The target is a TPR-repeat protein from Methanothrix harundinacea.

Target sequence: MKRPSEALDCYDVAAGIDPTDGAVWRNRGTILQSLGRLEEAVESYDRALAIDPASADLWYIRGTALDGLMRHEEAIESYDSALAINPGDARSWNRKGDAFYKLGQHRKAVECYDKFIELSSR

Starting binder, an antibody Fv with chains VH and VL, each numbered sequentially from its own first residue: VH: EVKLEESGGGLVQPGGSMKLSCAASGFDFSNSRMDWVRQSPEKGLEWVAEITSKSMNYAIHYAESVKGRFTVSRDDSKSSVYLQMNSLRAEDTGIYYCSGPTLKYWGQGTLVTVSA VL: QVVLTQSPGIMSASPGEKVTITCSASSSLIQLYWFQQKPGTSPKLWIYSASNLVSGVPARFRGSGSGTSYSLTISRMEAEDAATYYCQQNFQYPKTFGGGTKLEIK

Every structure here is computed, and so is every verdict on whether a mutation strengthens, weakens or preserves binding; nothing was measured.

### Step 1: VH R33Q + S53N

The first step changes R33 in CDR-H1 and S53 in CDR-H2 of VH. Predicted affinity falls, so the starting design remains the current lead. R33 forms a salt bridge with target D98 and a hydrogen bond to target Y113; Q33 keeps no lasting contact. N53 gains a hydrogen bond to D98, where S53 only came near it. Glutamine is uncharged, so the lost charge pairing probably outweighs the new hydrogen bond, though the two mutations are not tested apart.

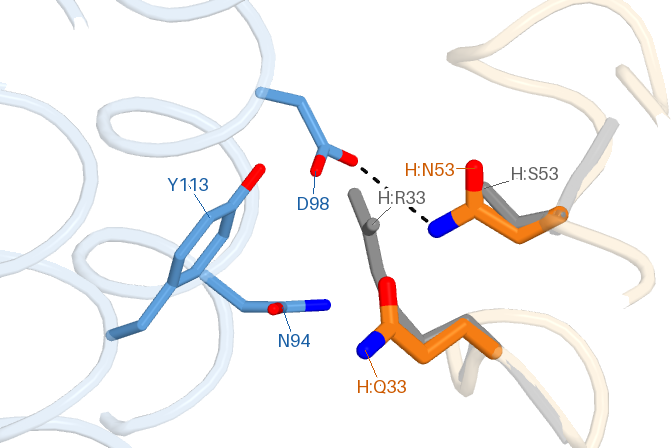
VH R33Q + S53N near target N94, D98 and Y113, with old side chains gray, new ones orange and target residues blue. Each close-up shows one of several predicted models, with close polar atoms joined by dashes; the description keeps to bonds found in a majority of the models.

### Step 2: VL S49Y

This mutation swaps a small serine in CDR-L2 for tyrosine. It is predicted to destabilize the complex by a large margin, and the current lead stands. S49 hydrogen-bonds to target D114. The model cannot place Y49 reliably, so its contacts are unknown. Tyrosine is much bulkier than serine, and a plausible reading is that this spot has little room for it.

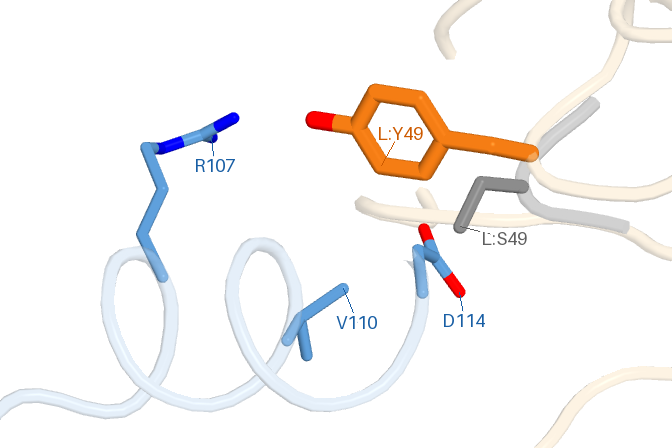
VL S49Y, with target R107, V110 and D114.

### Step 3: VH N31K

Here the asparagine at position 31 of CDR-H1 becomes lysine. The result is a large predicted loss, and the mutation is not kept. N31 makes a hydrogen bond to target N94 through its backbone and another to target R95. K31 has no dependable modelled position. Lysine is longer than asparagine and brings a positive charge close to positively charged R95, which may make it a poor fit.

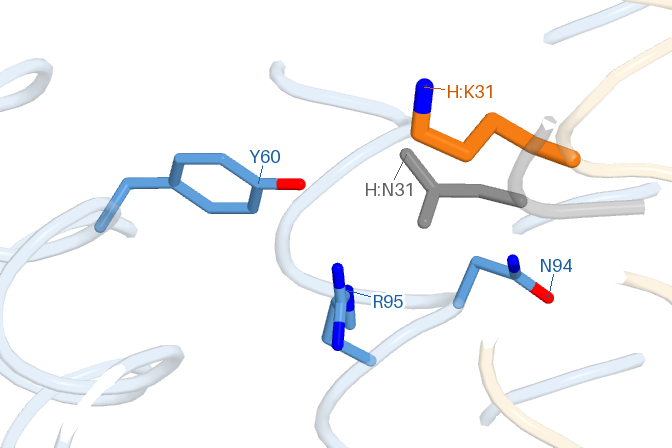
VH N31K, with target Y60, N94 and R95.

### Step 4: VH N31Y

The same position is now tried with an uncharged aromatic residue. Y31 is inferior to N31 by the score, and the current lead is again unchanged. As with lysine, the new side chain cannot be placed with confidence, so the fate of the hydrogen bonds to N94 and R95 is unclear. Charge cannot explain this loss. Both replacements are larger than asparagine, so limited space is the simpler shared inference.

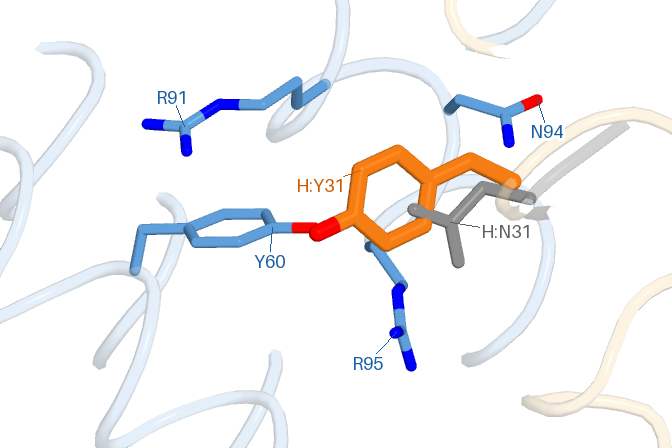
VH N31Y, with target Y60, R91, N94 and R95.

### Step 5: VH R33N + T102L

This step pairs a second substitution at R33 with a change in CDR-H3. Predicted affinity rises by a large margin, and the double mutant becomes the current lead. N33 merely approaches D98, so the salt bridge is gone. L102, however, packs against target Y113 and F116, whereas T102 only grazed I117. Elsewhere, VH D28 gains a hydrogen bond to target Y60, while N31 loses its hydrogen bonds to N94 and R95. Leucine beside two aromatic residues is a favorable hydrophobic match and may drive the gain, but the pair does not reveal each mutation's share.

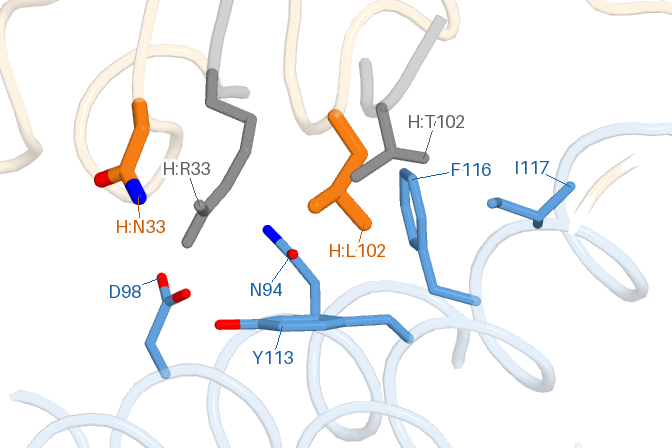
VH R33N + T102L, with target N94, D98, Y113, F116 and I117.

### Step 6: VH L102G

Leucine 102 is now cut back to glycine, with N33 left in place. Predicted affinity falls, and L102 stays. G102 loses the packing on Y113 and F116, and nearby VH K104 also loses its contact with F116. The N31 backbone hydrogen bond to N94 returns, as does one from VH S55 to D98, without rescuing the score. Because this mutation stands alone, it supports a real contribution from the leucine side chain in the current lead.

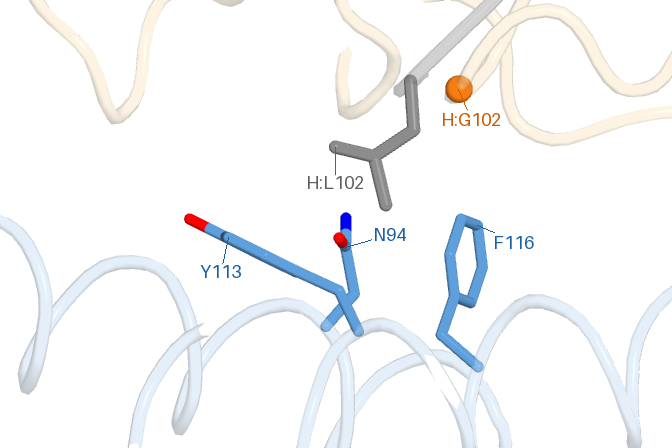
VH L102G, with target N94, Y113 and F116.

### Step 7: VH M56K + VL S55W

One mutation falls in CDR-H2, the other in CDR-L2. Together they bring a large predicted loss and are dropped. M56 packs on target D98 and K102. K56 still packs on D98 and adds a salt bridge with D67, but it no longer touches K102, whose like charge would disfavor a close approach. VL W55 stays against target S121, just as S55 did. The contacts do not say which mutation costs more.

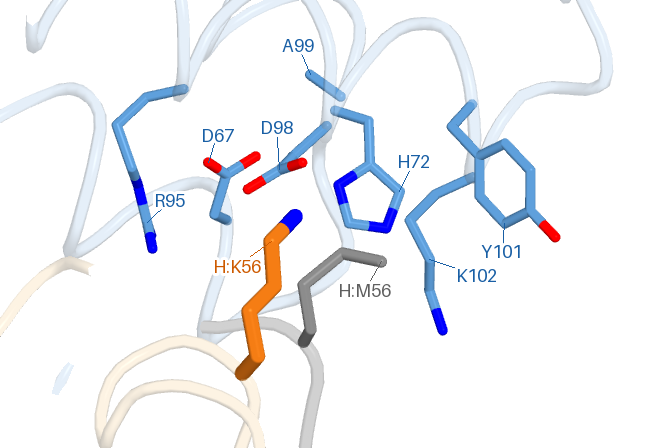
VH M56K, with target D67, H72, R95, D98, A99, Y101 and K102.

### Step 8: VL Y48H

Y48 is a framework residue of VL that lies against target D114, I117 and E118. Replacing it with histidine is far inferior by the score, so tyrosine is retained. H48 keeps I117 and E118 but loses D114. Histidine has a smaller, more polar ring, which probably covers this patch less well. VH regains some hydrogen bonds, including one from S55 to D98, yet these do not make up the difference.

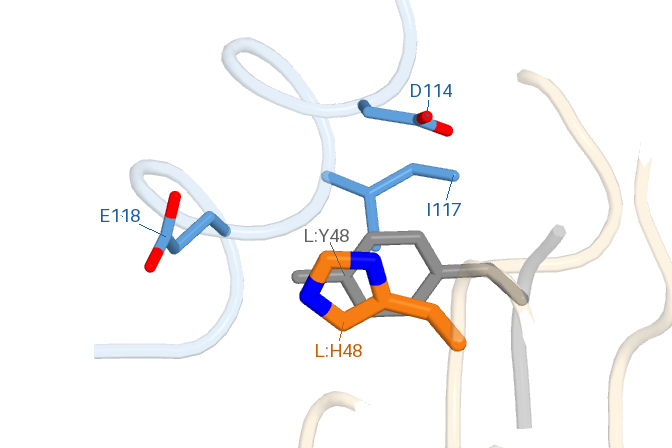
VL Y48H, with target D114, I117 and E118.

### Step 9: VL F91S + Y93H

Both mutations sit in CDR-L3. They are predicted to destabilize the complex severely, and the current lead holds. F91 packs on target Y101, H106, V110 and Y113, and its backbone hydrogen-bonds to Y101; Y93 lies close to Y101. S91 and H93 hold no lasting contact, and the whole binder shifts on the target. Losing a large hydrophobic side chain at 91 is a likely contributor, but the double change cannot isolate it.

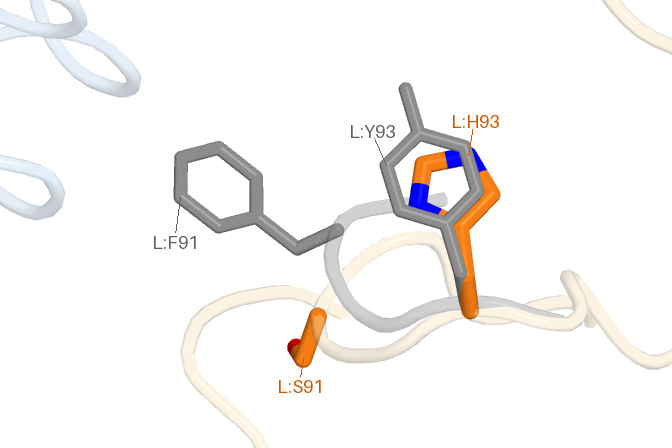
VL F91S + Y93H, the old binder laid onto the new pose, with no target residue close enough to draw.

### Step 10: VH N33Y + K54N

Tyrosine now replaces N33 in CDR-H1, alongside a CDR-H2 change at K54. The pair gives a predicted loss and is not adopted. Y33 does gain a hydrogen bond to D98, and N31 recovers its hydrogen bonds to N94 and R95. Against that, D28 loses Y60, and VH P101 loses its packing on N94. N54 sits near R95, where K54 sat near target Q33. The contacts give no clear reason for the result.

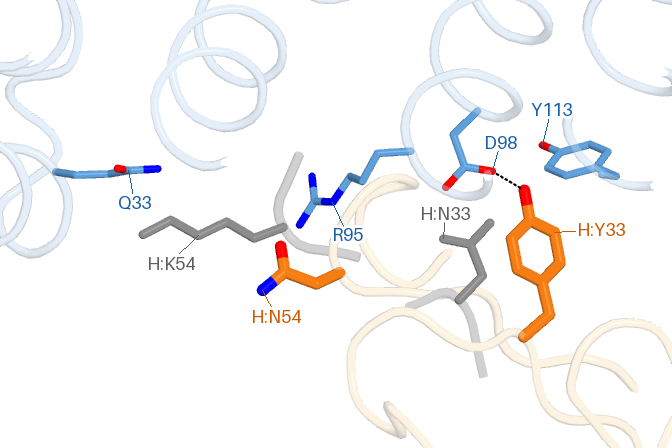
VH N33Y + K54N, with target Q33, R95, D98 and Y113.

### Step 11: VH N57L

This single mutation lies in CDR-H2. Predicted affinity rises, and L57 joins the current lead. N57 only skirted target M70 and K102; L57 packs on M70. Leucine and methionine are both hydrophobic, so the new contact is a reasonable explanation for the gain.

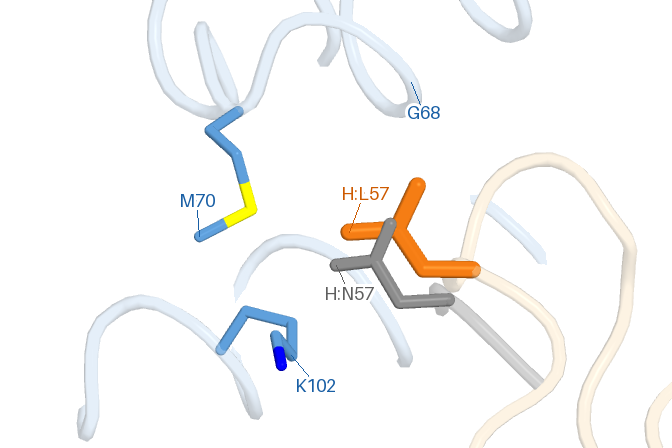
VH N57L, with target G68, M70 and K102.

### Step 12: VH Y105F + VL I30T

The VH mutation removes a hydroxyl in CDR-H3, and the VL mutation makes a CDR-L1 side chain smaller and more polar. A large predicted loss follows, and neither is kept. I30 packs on target H106, R107 and V110, while T30 only skims H106 and V110. F105, like Y105, stays at the margin near S120. The weakened hydrophobic contact at VL 30 is the more visible change, though the two effects remain unseparated.

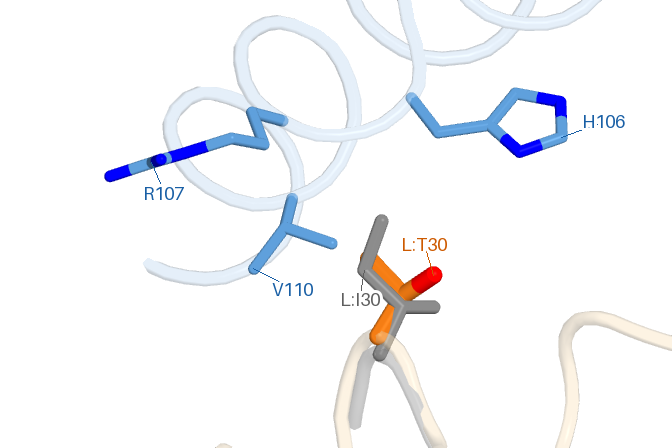
VL I30T, with target H106, R107 and V110.

### Step 13: VH D28W + VL Y33W

Tryptophan is introduced in both CDR-H1 and CDR-L1. The pair is inferior by the score, leaving the current lead in place. D28 hydrogen-bonds to Y60 and packs on target R91; W28 keeps R91 but loses Y60. VL W33 still packs on target I117, as Y33 did. Tryptophan also lacks the negative charge that suits aspartate to a site beside arginine, a possible reason for the loss.

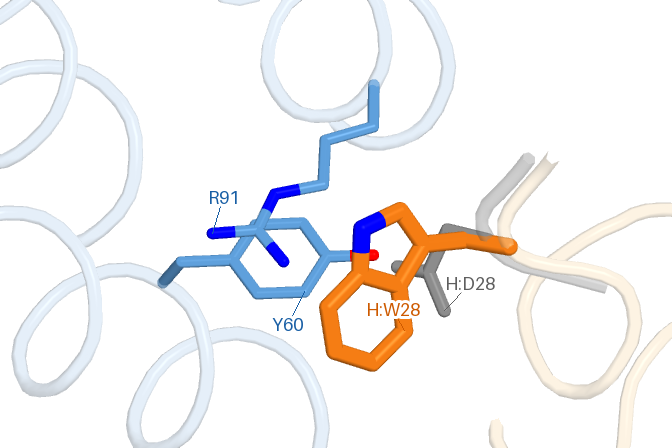
VH D28W, with target Y60 and R91.

### Step 14: VH M56F + VL F91M

Phenylalanine enters CDR-H2 as methionine replaces phenylalanine in CDR-L3. The pair is predicted to stabilize the complex, and it becomes the current lead. F56 keeps M56's contacts with D67, R95, D98 and K102 and adds H72 and A99. M91 keeps the backbone hydrogen bond to Y101 and most of its packing, losing only A109. VH S53 also gains a hydrogen bond to R95. The broader reach of F56 may help, but credit cannot be divided.

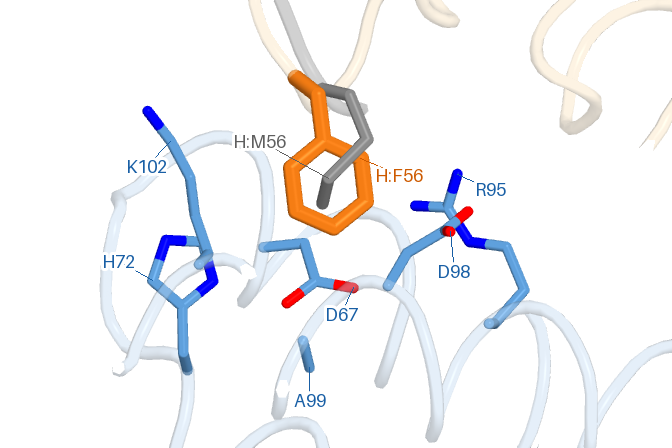
VH M56F, with target D67, H72, R95, D98, A99 and K102.

### The overall best

The lead after this step is the best design overall, predicted to be far superior to the start. It carries VH R33N + M56F + N57L + T102L and VL F91M.

Final sequence: VH: EVKLEESGGGLVQPGGSMKLSCAASGFDFSNSNMDWVRQSPEKGLEWVAEITSKSFLYAIHYAESVKGRFTVSRDDSKSSVYLQMNSLRAEDTGIYYCSGPLLKYWGQGTLVTVSA VL: QVVLTQSPGIMSASPGEKVTITCSASSSLIQLYWFQQKPGTSPKLWIYSASNLVSGVPARFRGSGSGTSYSLTISRMEAEDAATYYCQQNMQYPKTFGGGTKLEIK

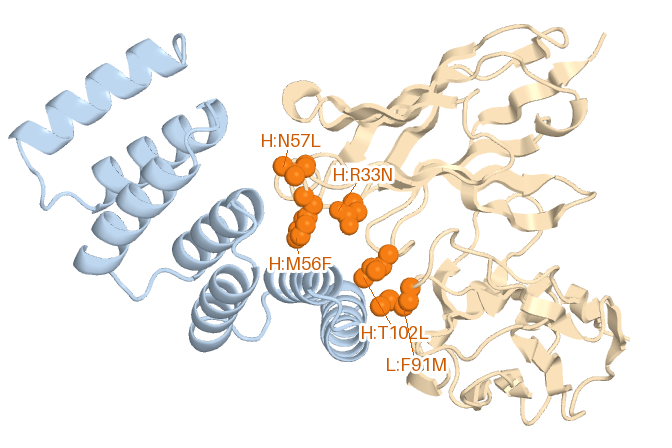
The whole final complex, target pale blue and binder pale orange, with side chains that differ from the start as orange spheres.

### What this target wants from a binder

The predictions favor hydrophobic side chains at several positions. The clearest cases are VH L102 against Y113 and F116, and VH L57 against M70. At VH 56, phenylalanine and methionine both serve, while lysine fared badly in a paired test. VL 91 accepts phenylalanine or methionine; serine failed, but alongside Y93H. VL I30 also appears useful, with the same caution. VL Y48 should stay a tyrosine.

Small polar residues suit two tighter spots: VH N31 near N94 and R95, and VL S49 beside D114. Avoid bulk at both. VH D28 appears well matched to Y60 and R91, though it was tested only in a pair.

VH 33 is less settled. Asparagine belongs to the best design, but its own effect was never isolated. More broadly, a new hydrogen bond or salt bridge did not guarantee a predicted gain, so judge a mutation by what it gives up as well as what it adds.